Biochemist: The target is an acetyltransferase of the GNAT family: MNTIAEAVLTLREVRGSDAELRHLSALLAAMDDEAPLPLATMRERYATMRRYPDYRCYMMVDEDEVPLGTFSLLVFPVMVHDGRPEAIVEAVVVAPSARGRGVGKAMMREAMRLAREAGAAKLVLSSNARRLQAHQFYRRLGFTEHGISFSIEL

The starting minibinder is: DDEDDEDLLEELEEVMDEFEELIDEGDDFEFNERLDEAEDIMEELVRLIRKAEEDGEPLSPEIKRRFERLQDYYDDAFIAHGRR

In silico complex, binder last:
Amino acid sequence: MNTIAEAVLTLREVRGSDAELRHLSALLAAMDDEAPLPLATMRERYATMRRYPDYRCYMMVDEDEVPLGTFSLLVFPVMVHDGRPEAIVEAVVVAPSARGRGVGKAMMREAMRLAREAGAAKLVLSSNARRLQAHQFYRRLGFTEHGISFSIEL
Amino acid sequence: DDEDDEDLLEELEEVMDEFEELIDEGDDFEFNERLDEAEDIMEELVRLIRKAEEDGEPLSPEIKRRFERLQDYYDDAFIAHGRR
């Protein structure tokens, strides 16, 4: 039998161990064929991220605890919008070797669940692609397109 | 009619083959460089799937799983590439 069995995907919160940070560094680098960030850099960035009250990093793993993808979720209060916080998904990556297994959609469903459990009124992300199929991916997950996003390099 | 249905299924399989060849032609980094091409092929796949559904054409579970895997591959590649 040569058909790949459907893998069980499990979400893990990254708690900042050196092992976790090495996995995260490798995962982020593998997508662009770049050298992984040094562990010292990863420690510093993780420590900075964790100074925010509700800014957490997650990894999706398979049944063997192999990292397949990652995302970060920031939940923050806003001064408007009925007093409920907002949530932002950042740094979303699927390992190239894990493509085609539904990891991206599973991670986004988990991000939506986590944001809902945190009481957020909405979950937002910025997509830097204007491709039609990218829009359909997010629409299949229930996102709606809201306005135009602008950026400036500083 | 039956001839149109067979042509639609053949075209669908040919376009799925084309996407799979794109995956196999290089490493994962090279696939990222061809995301525009991958998107064009995926748009055609989605169009053909939708046409089959509109025509009431029963797509086999194998075709559905194959399409779903390719769509997941594109989605996973796109979501990861957006980091840059």
């Amino acid at each position: 039998m040569n058909t790949i069995a459907e893998a069980v995907l499990t979400l893990r919160e990254v708690r900042g161990s050196d092992a976790e940070l090495r996995h995260l560094s490798a995962l982020l680098a593998a997508m662009d064929d770049e050298a992984p960030l040094p562990l010292a850099t990863m420690r510093e960035r993780y420590a900075t991220m964790r100074r925010y009250p509700d800014y957490r990093c997650y990894m999706m793993v398979d049944e063997d605890e192999v990292p397949l993808g990652t995302f970060s979720l920031l939940v923050f209060p806003v001064m408007v919008h009925d007093g409920r916080p907002e949530a932002i998904v950042e740094a979303v990556v699927v390992a190239p070797s894990a493509r085609g297994r539904g990891v991206g959609k599973a991670m986004m469903r988990e991000a939506m669940r986590l944001a809902r459990e945190a009481g957020a009124a909405k979950l937002v992300l910025s997509s830097n692609a204007r491709r039609l199929q990218a829009h359909q991916f997010y629409r299949r997950l229930g996102f709606t397109e809201h306005g135009i996003s602008f950026s400036i390099e500083l | 009619d039956d001839e149109d249905d067979e042509d639609l299924l053949e075209e669908l399989e040919e376009v799925m083959d084309e996407f799979e060849e794109l995956i196999d032609e290089g490493d994962d980094f090279e696939f990222n460089e061809r995301l525009d091409e991958a998107e064009d092929i995926m748009e055609e796949l989605v169009r053909l799937i939708r046409k089959a559904e509109e025509d009431g054409e029963p797509l086999s579970p194998e075709i559905k799983r194959r399409f779903e895997r390719l769509q997941d591959y594109y989605d996973d590649a796109f979501i990861a590439h957006g980091r840059r």

Structural biologist: All structures and binding effects here are model predictions, so experiments might show something different.

Biochemist: The first design changes binder valine 46 to glutamine, phenylalanine 78 to asparagine, glycine 82 to aspartate and arginine 83 to glutamine. Beneficial, detrimental or neutral?

Structural biologist: Beneficial, by prediction, so it becomes the incumbent, the design we build on. Near the end of binder helix 3, where glycine only grazes the target, Asp82 hydrogen-bonds to target Ser127, Tyr138 and the Asn128 backbone. Binder Gln83 trades a salt bridge with target Asp32 for hydrogen bonds to the Ala91 and Val92 backbone, and binder Gln46 bonds to target Gln133. Together these may outweigh the lost phenylalanine packing.

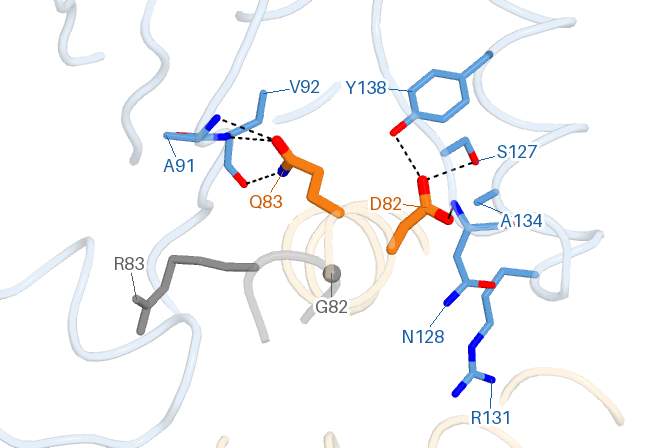
Arginine 83 to glutamine and glycine 82 to aspartate, with old side chains gray, new ones orange, and target residues including Ala91, Val92, Ser127 and Tyr138 blue. Throughout, dashed lines are the polar contacts of just the one model drawn; the description keeps to bonds found in a majority of the models.

Biochemist: Do phenylalanine 29 to valine, glutamine 71 to aspartate, alanine 77 to aspartate and aspartate 82 to asparagine make the binder weaker?

Structural biologist: Yes, far weaker in the model, with no reliable bound arrangement. Disturbing binder Asp82's hydrogen bonds or removing the phenylalanine from target Ala30, Asp33 and Pro96 could contribute.

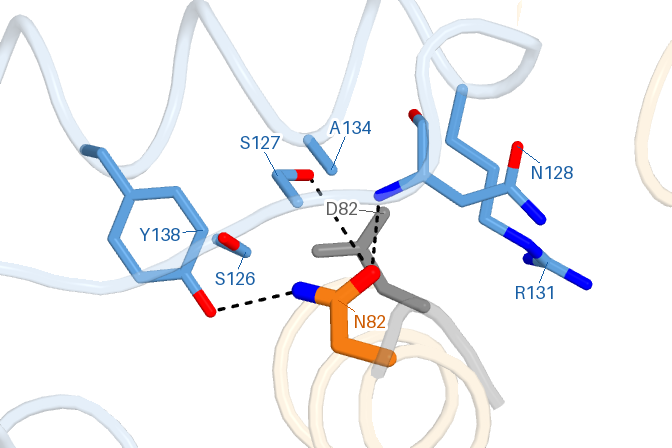
Aspartate 82 to asparagine, with target Ser127, Asn128 and Tyr138.

Biochemist: Is a binder with aspartate 28 to leucine, asparagine 32 to phenylalanine, tyrosine 74 to arginine and aspartate 75 to valine an improvement or a regression?

Structural biologist: A large predicted regression, and its placement on the target is uncertain. The incumbent's Asn32 hydrogen-bonds to target Arg99, and its Asp75 pairs with target Arg140. Hydrophobic side chains can do neither.

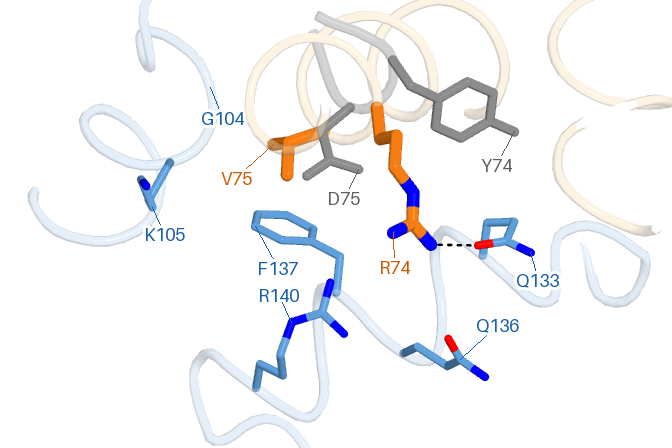
Aspartate 75 to valine and tyrosine 74 to arginine, with target Gln133, Phe137 and Arg140.

Biochemist: Does changing binder phenylalanine 31 to tryptophan, glutamate 68 to isoleucine, aspartate 72 to serine and aspartate 75 to asparagine damage the interface?

Structural biologist: Yes, binding is expected to suffer. Binder helix 3 loses its salt bridges to target Lys105 and Arg140, although the serine bonds to the backbone of target Gly102. This basic patch seems to prefer acidic partners.

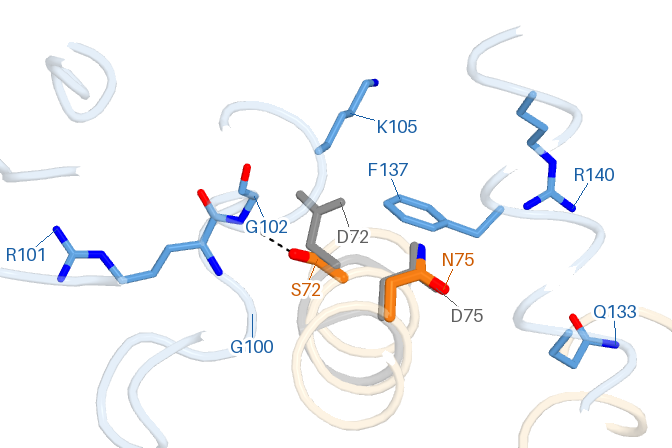
Aspartate 72 to serine and aspartate 75 to asparagine, with target Gly102, Lys105 and Arg140.

Biochemist: How do aspartate 28 to glycine, glutamate 39 to aspartate, glutamine 71 to glutamate and glutamine 83 to arginine affect the binder's affinity?

Structural biologist: There is no discernible computed effect, so the incumbent stays. Binder Asp39 keeps the salt bridge to target Arg131, and binder Glu71 adds one to target Arg140. That may offset the bonds to target Ala91 and Val92 lost with binder Gln83.

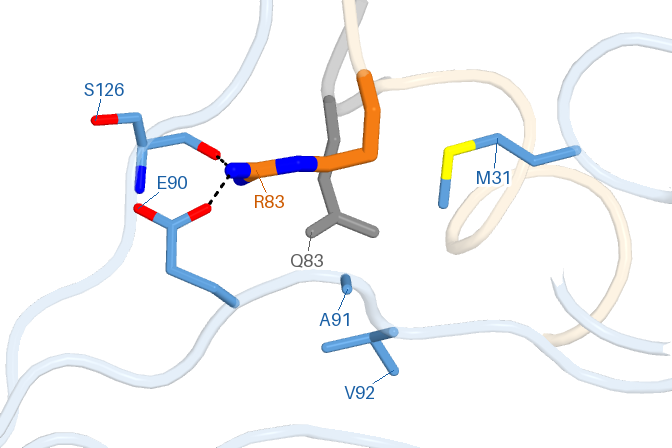
Glutamine 83 to arginine, with target Met31, Ala91 and Val92.

Biochemist: Does changing binder glycine 26 to asparagine, glutamate 43 to threonine and tyrosine 74 to leucine tend to improve or spoil binding?

Structural biologist: It improves modelled binding, and all three replacements carry forward. On binder helix 2, Thr43 hydrogen-bonds to target Gln133, where glutamate only rests against it. The leucine preserves tyrosine's contact with Gln133, and the loop asparagine makes no lasting target contact. The threonine's bond plausibly helps, but its effect isn't isolated.

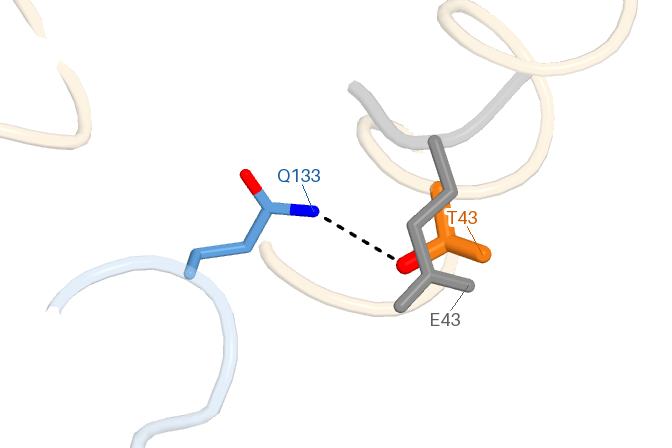
Glutamate 43 to threonine, with target Gln133.

Biochemist: Choose a label for binder glutamate 33 to tyrosine, glutamine 46 to arginine and arginine 84 to isoleucine: beneficial, detrimental or neutral.

Structural biologist: Detrimental, in the prediction. Binder Arg46 still bonds to target Gln133, but loses Gln136 and sits near target Arg140, suggesting charge repulsion. The tyrosine and isoleucine only brush the target.

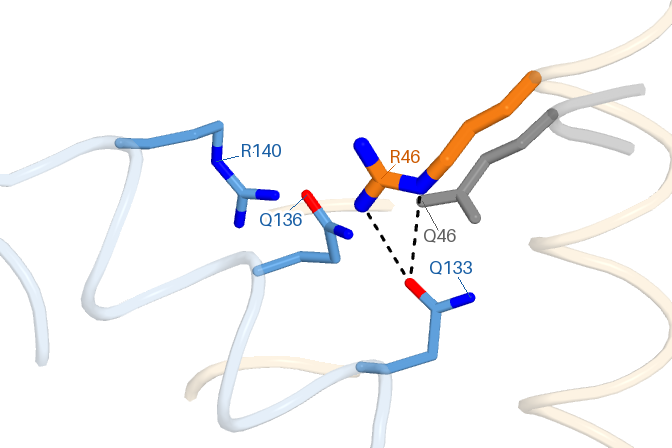
Glutamine 46 to arginine, with target Gln133, Gln136 and Arg140.

Biochemist: Do glutamine 46 to leucine, aspartate 72 to glutamate and tyrosine 73 to serine weaken the binder?

Structural biologist: Yes, predicted binding is far weaker. Leucine cannot keep the hydrogen bonds to target Gln133 and Gln136, and serine gives up most of tyrosine's packing against target Arg99 and Gly100. The glutamate still pairs with target Lys105, so I suspect the other replacements more.

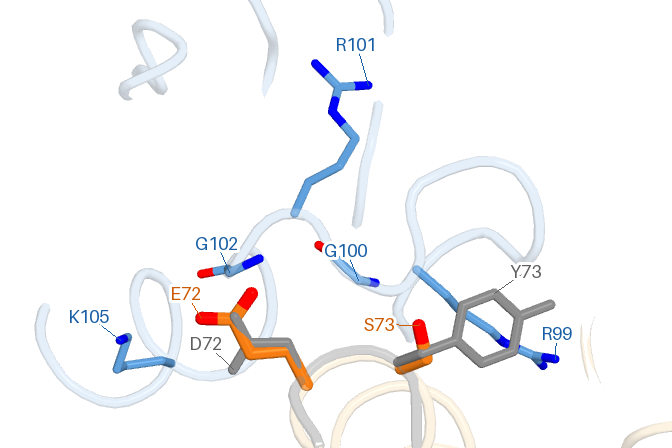
Aspartate 72 to glutamate and tyrosine 73 to serine, with target Arg99, Gly100 and Lys105.

Biochemist: Is changing binder aspartate 75 to tyrosine, aspartate 76 to glutamate and glutamine 83 to leucine an improvement or a regression?

Structural biologist: A modelled regression. The tyrosine lies against target Phe137 and Tyr138, the glutamate retains bonds to the target backbone at Gly100 and Gly104, and the leucine adds packing against target Ala91 and Val92. But the salt bridge to target Arg140 disappears, and the extra contact apparently doesn't compensate.

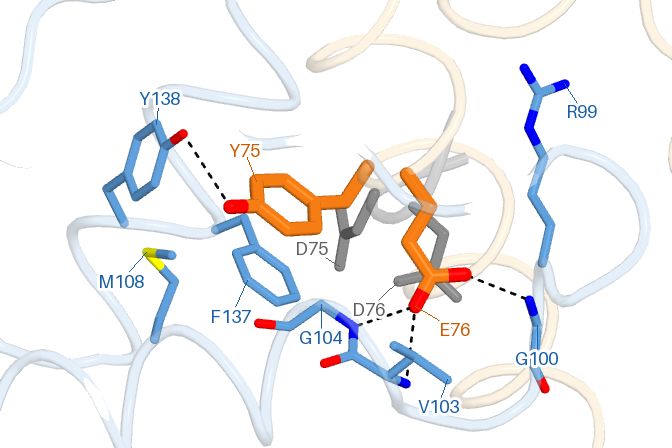
Aspartate 76 to glutamate and aspartate 75 to tyrosine, with target Gly100, Gly104, Phe137 and Tyr138.

Biochemist: Can you tell me whether binder glutamate 33 to histidine, aspartate 36 to asparagine and tyrosine 73 to aspartate damage the interface?

Structural biologist: Yes, computed binding suffers badly. Binder Asn36 offers a hydrogen bond to target Arg131 in place of salt bridges to Arg130 and Arg131. Binder Asp73 pairs with target Arg99, but binder Asn32 and Ala77 lose hold of that arginine. The histidine stays off the target, so the missing charge and ring are likelier causes.

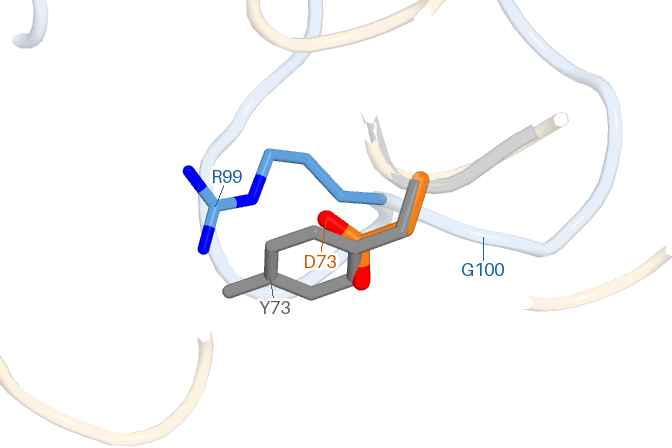
Tyrosine 73 to aspartate, with target Arg99 and Gly100.

Biochemist: Evaluate the effect on affinity of binder glutamate 39 to tyrosine, methionine 42 to threonine and glutamine 71 to glutamate.

Structural biologist: Predicted affinity decreases. The tyrosine forfeits the salt bridge to target Arg131, while binder positions 42, 46 and 74 lose contacts with target Gln133. The new glutamate's pairing with target Arg140 seems insufficient in exchange.

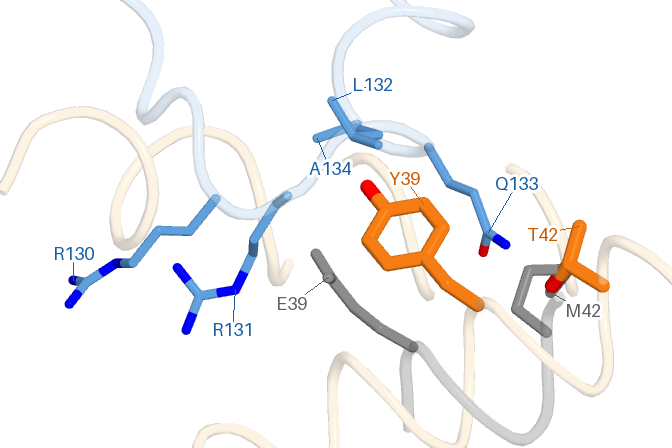
Glutamate 39 to tyrosine and methionine 42 to threonine, with target Arg131 and Gln133.

Biochemist: Do binder phenylalanine 31 to proline, asparagine 32 to alanine, arginine 69 to leucine and arginine 84 to glutamate improve or spoil binding?

Structural biologist: They tend to spoil it in the model. Alanine removes the hydrogen bond to target Arg99, and replacing the arginines loosens contact with target Gly100 and Met31. Proline may also destabilize binder helix 2.

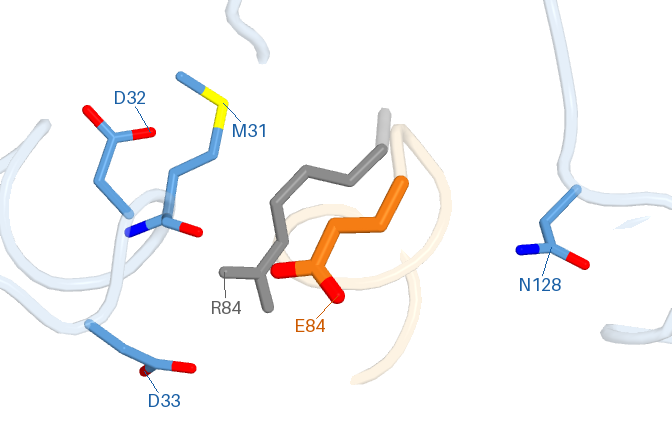
Arginine 84 to glutamate, with target Met31, Asp32 and Asn128.

Biochemist: Which label fits binder phenylalanine 29 to alanine, glutamine 71 to glutamate and alanine 80 to asparagine: beneficial, detrimental or neutral?

Structural biologist: Neutral, as computed, so none is kept. The asparagine bonds to the backbone of target Val94 and the glutamate pairs with target Arg140, but packing against target Asp33 and Met31 is lost. These may cancel.

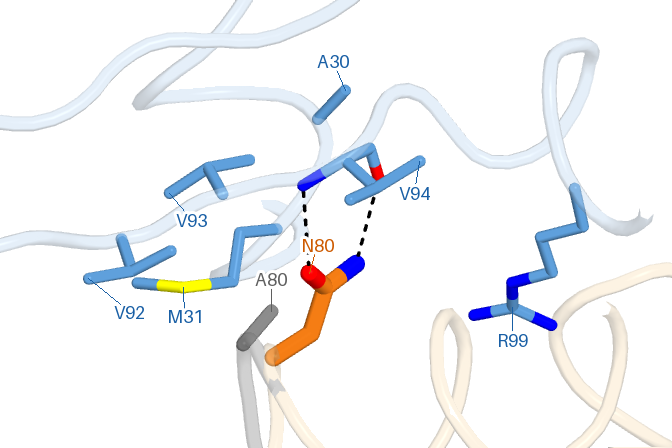
Alanine 80 to asparagine, with target Met31, Val93 and Val94.

Biochemist: Is the binder weaker with leucine 35 to lysine, glutamate 39 to isoleucine, aspartate 75 to leucine and asparagine 78 to alanine?

Structural biologist: Yes, it is expected to be much weaker. Salt bridges to target Arg131 and Arg140 vanish, even that of unchanged binder Asp36. Binder Leu75 nestles against target Phe137 and Tyr138, but again packing seems a poor substitute for charge pairing.

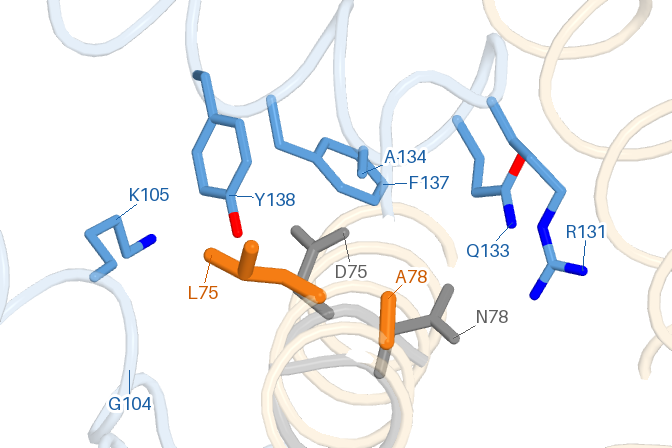
Aspartate 75 to leucine and asparagine 78 to alanine, with target Ala134, Phe137 and Tyr138.

Biochemist: Take binder glutamate 39 to aspartate, leucine 74 to asparagine and alanine 80 to asparagine. An improvement or a regression over the incumbent?

Structural biologist: A predicted improvement, and the new incumbent. Binder Asp39 preserves the pairing with target Arg131, and binder Asn80 bonds to the backbone of target Val94, which alanine's side chain cannot do. Binder Asn74 touches target Gln133 less than leucine does. The replacements at 39 and 80 each also appear in neutral designs, so the contacts don't fully explain the gain.

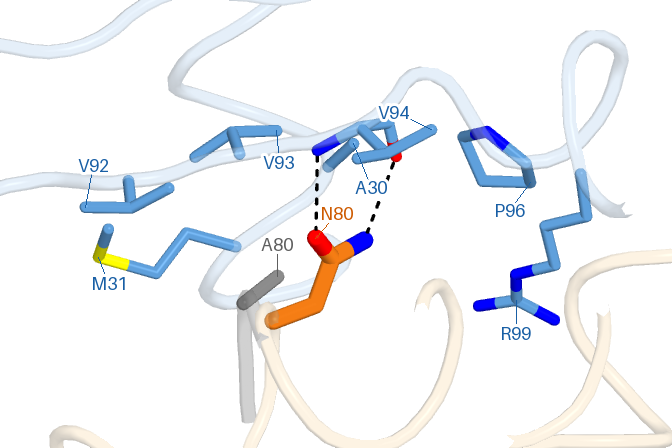
Alanine 80 to asparagine, with target Val93, Val94 and Arg99.

Biochemist: Does changing binder arginine 69 to tyrosine, glutamine 71 to glutamate and arginine 84 to lysine damage the interface?

Structural biologist: No, modelled binding holds about level, and the incumbent stays. Lysine preserves the salt bridge to target Asp32. The tyrosine's packing against target Gly100 and the glutamate's pairing with target Arg140 bring no evident net gain.

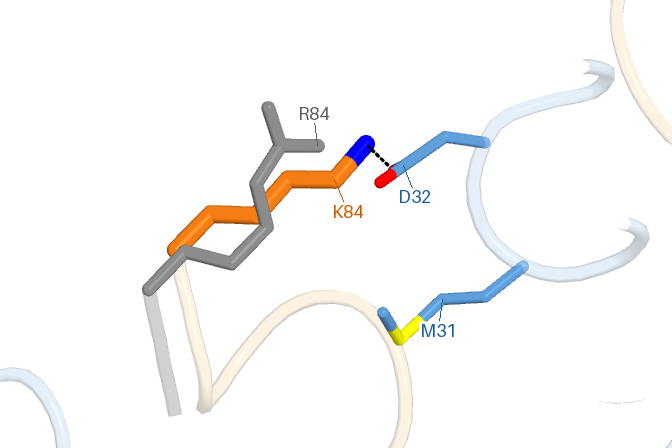
Arginine 84 to lysine, with target Met31 and Asp32.

Biochemist: What happens to affinity with binder asparagine 32 to arginine, arginine 69 to lysine, isoleucine 79 to methionine and aspartate 82 to methionine?

Structural biologist: Computed affinity decreases. Binder Met82 meets target Val92 and Leu125 but loses the hydrogen bonds to Ser127, Asn128 and Tyr138. Binder Arg32 leaves target Arg99 for target Asp32, while the other replacements largely preserve their contacts. The lost hydrogen bonds are a plausible cause.

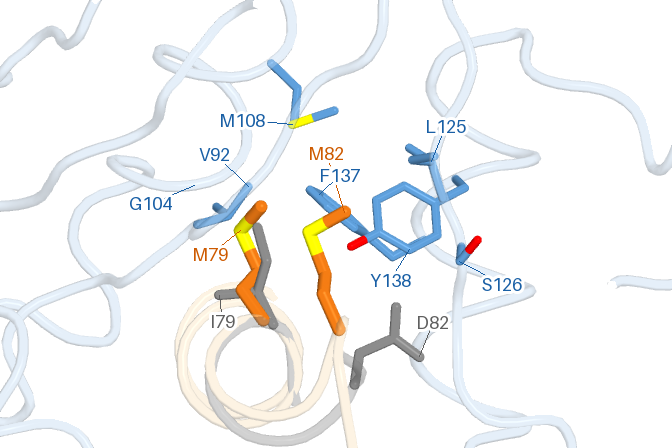
Aspartate 82 to methionine and isoleucine 79 to methionine, with target Val92, Leu125, Phe137 and Tyr138.

Biochemist: Which design is best overall?

Structural biologist: The incumbent, carrying Asn26, Asp39, Thr43, Gln46, Asn74, Asn78, Asn80, Asp82 and Gln83. It is predicted to bind far better than the start, with a confidently modelled interface: DDEDDEDLLEELEEVMDEFEELIDENDDFEFNERLDEADDIMTELQRLIRKAEEDGEPLSPEIKRRFERLQDYNDDANINHDQR

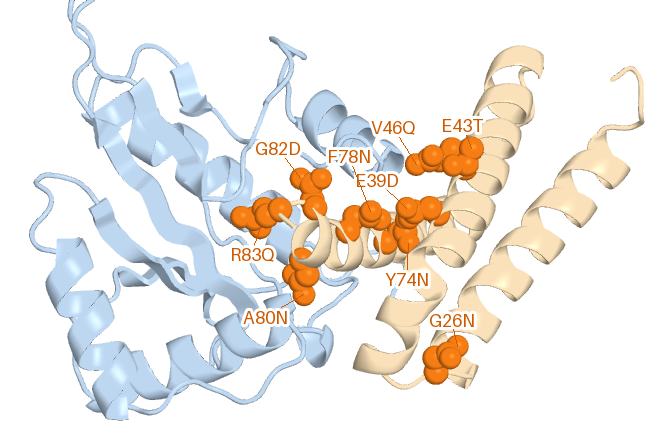
The final complex, with the target pale blue, the binder pale orange and side chains that differ from the start as orange spheres.

Biochemist: What does this target want from a binder?

Structural biologist: Since replacements come in groups, each position's role is an inference. The predictions favor acids at binder positions 36 and 39 facing target Arg131, at 72 facing target Lys105, and at 75 facing target Arg140. They favor polar side chains that reach the target backbone, namely binder Asp76, Asn80, Asp82 and Gln83, plus binder Thr43 and Gln46 for hydrogen bonds to target Gln133. They also favor keeping binder Asn32 and Tyr73 against target Arg99, with hydrophobic packing from binder Met42 and Ile79.

They disfavor trading those acids for neutral or hydrophobic side chains, shrinking binder Tyr73, or placing a positive charge near target Arg140. Extra contact alone isn't enough: no design that adds a salt bridge from binder Glu71 is predicted to beat its incumbent.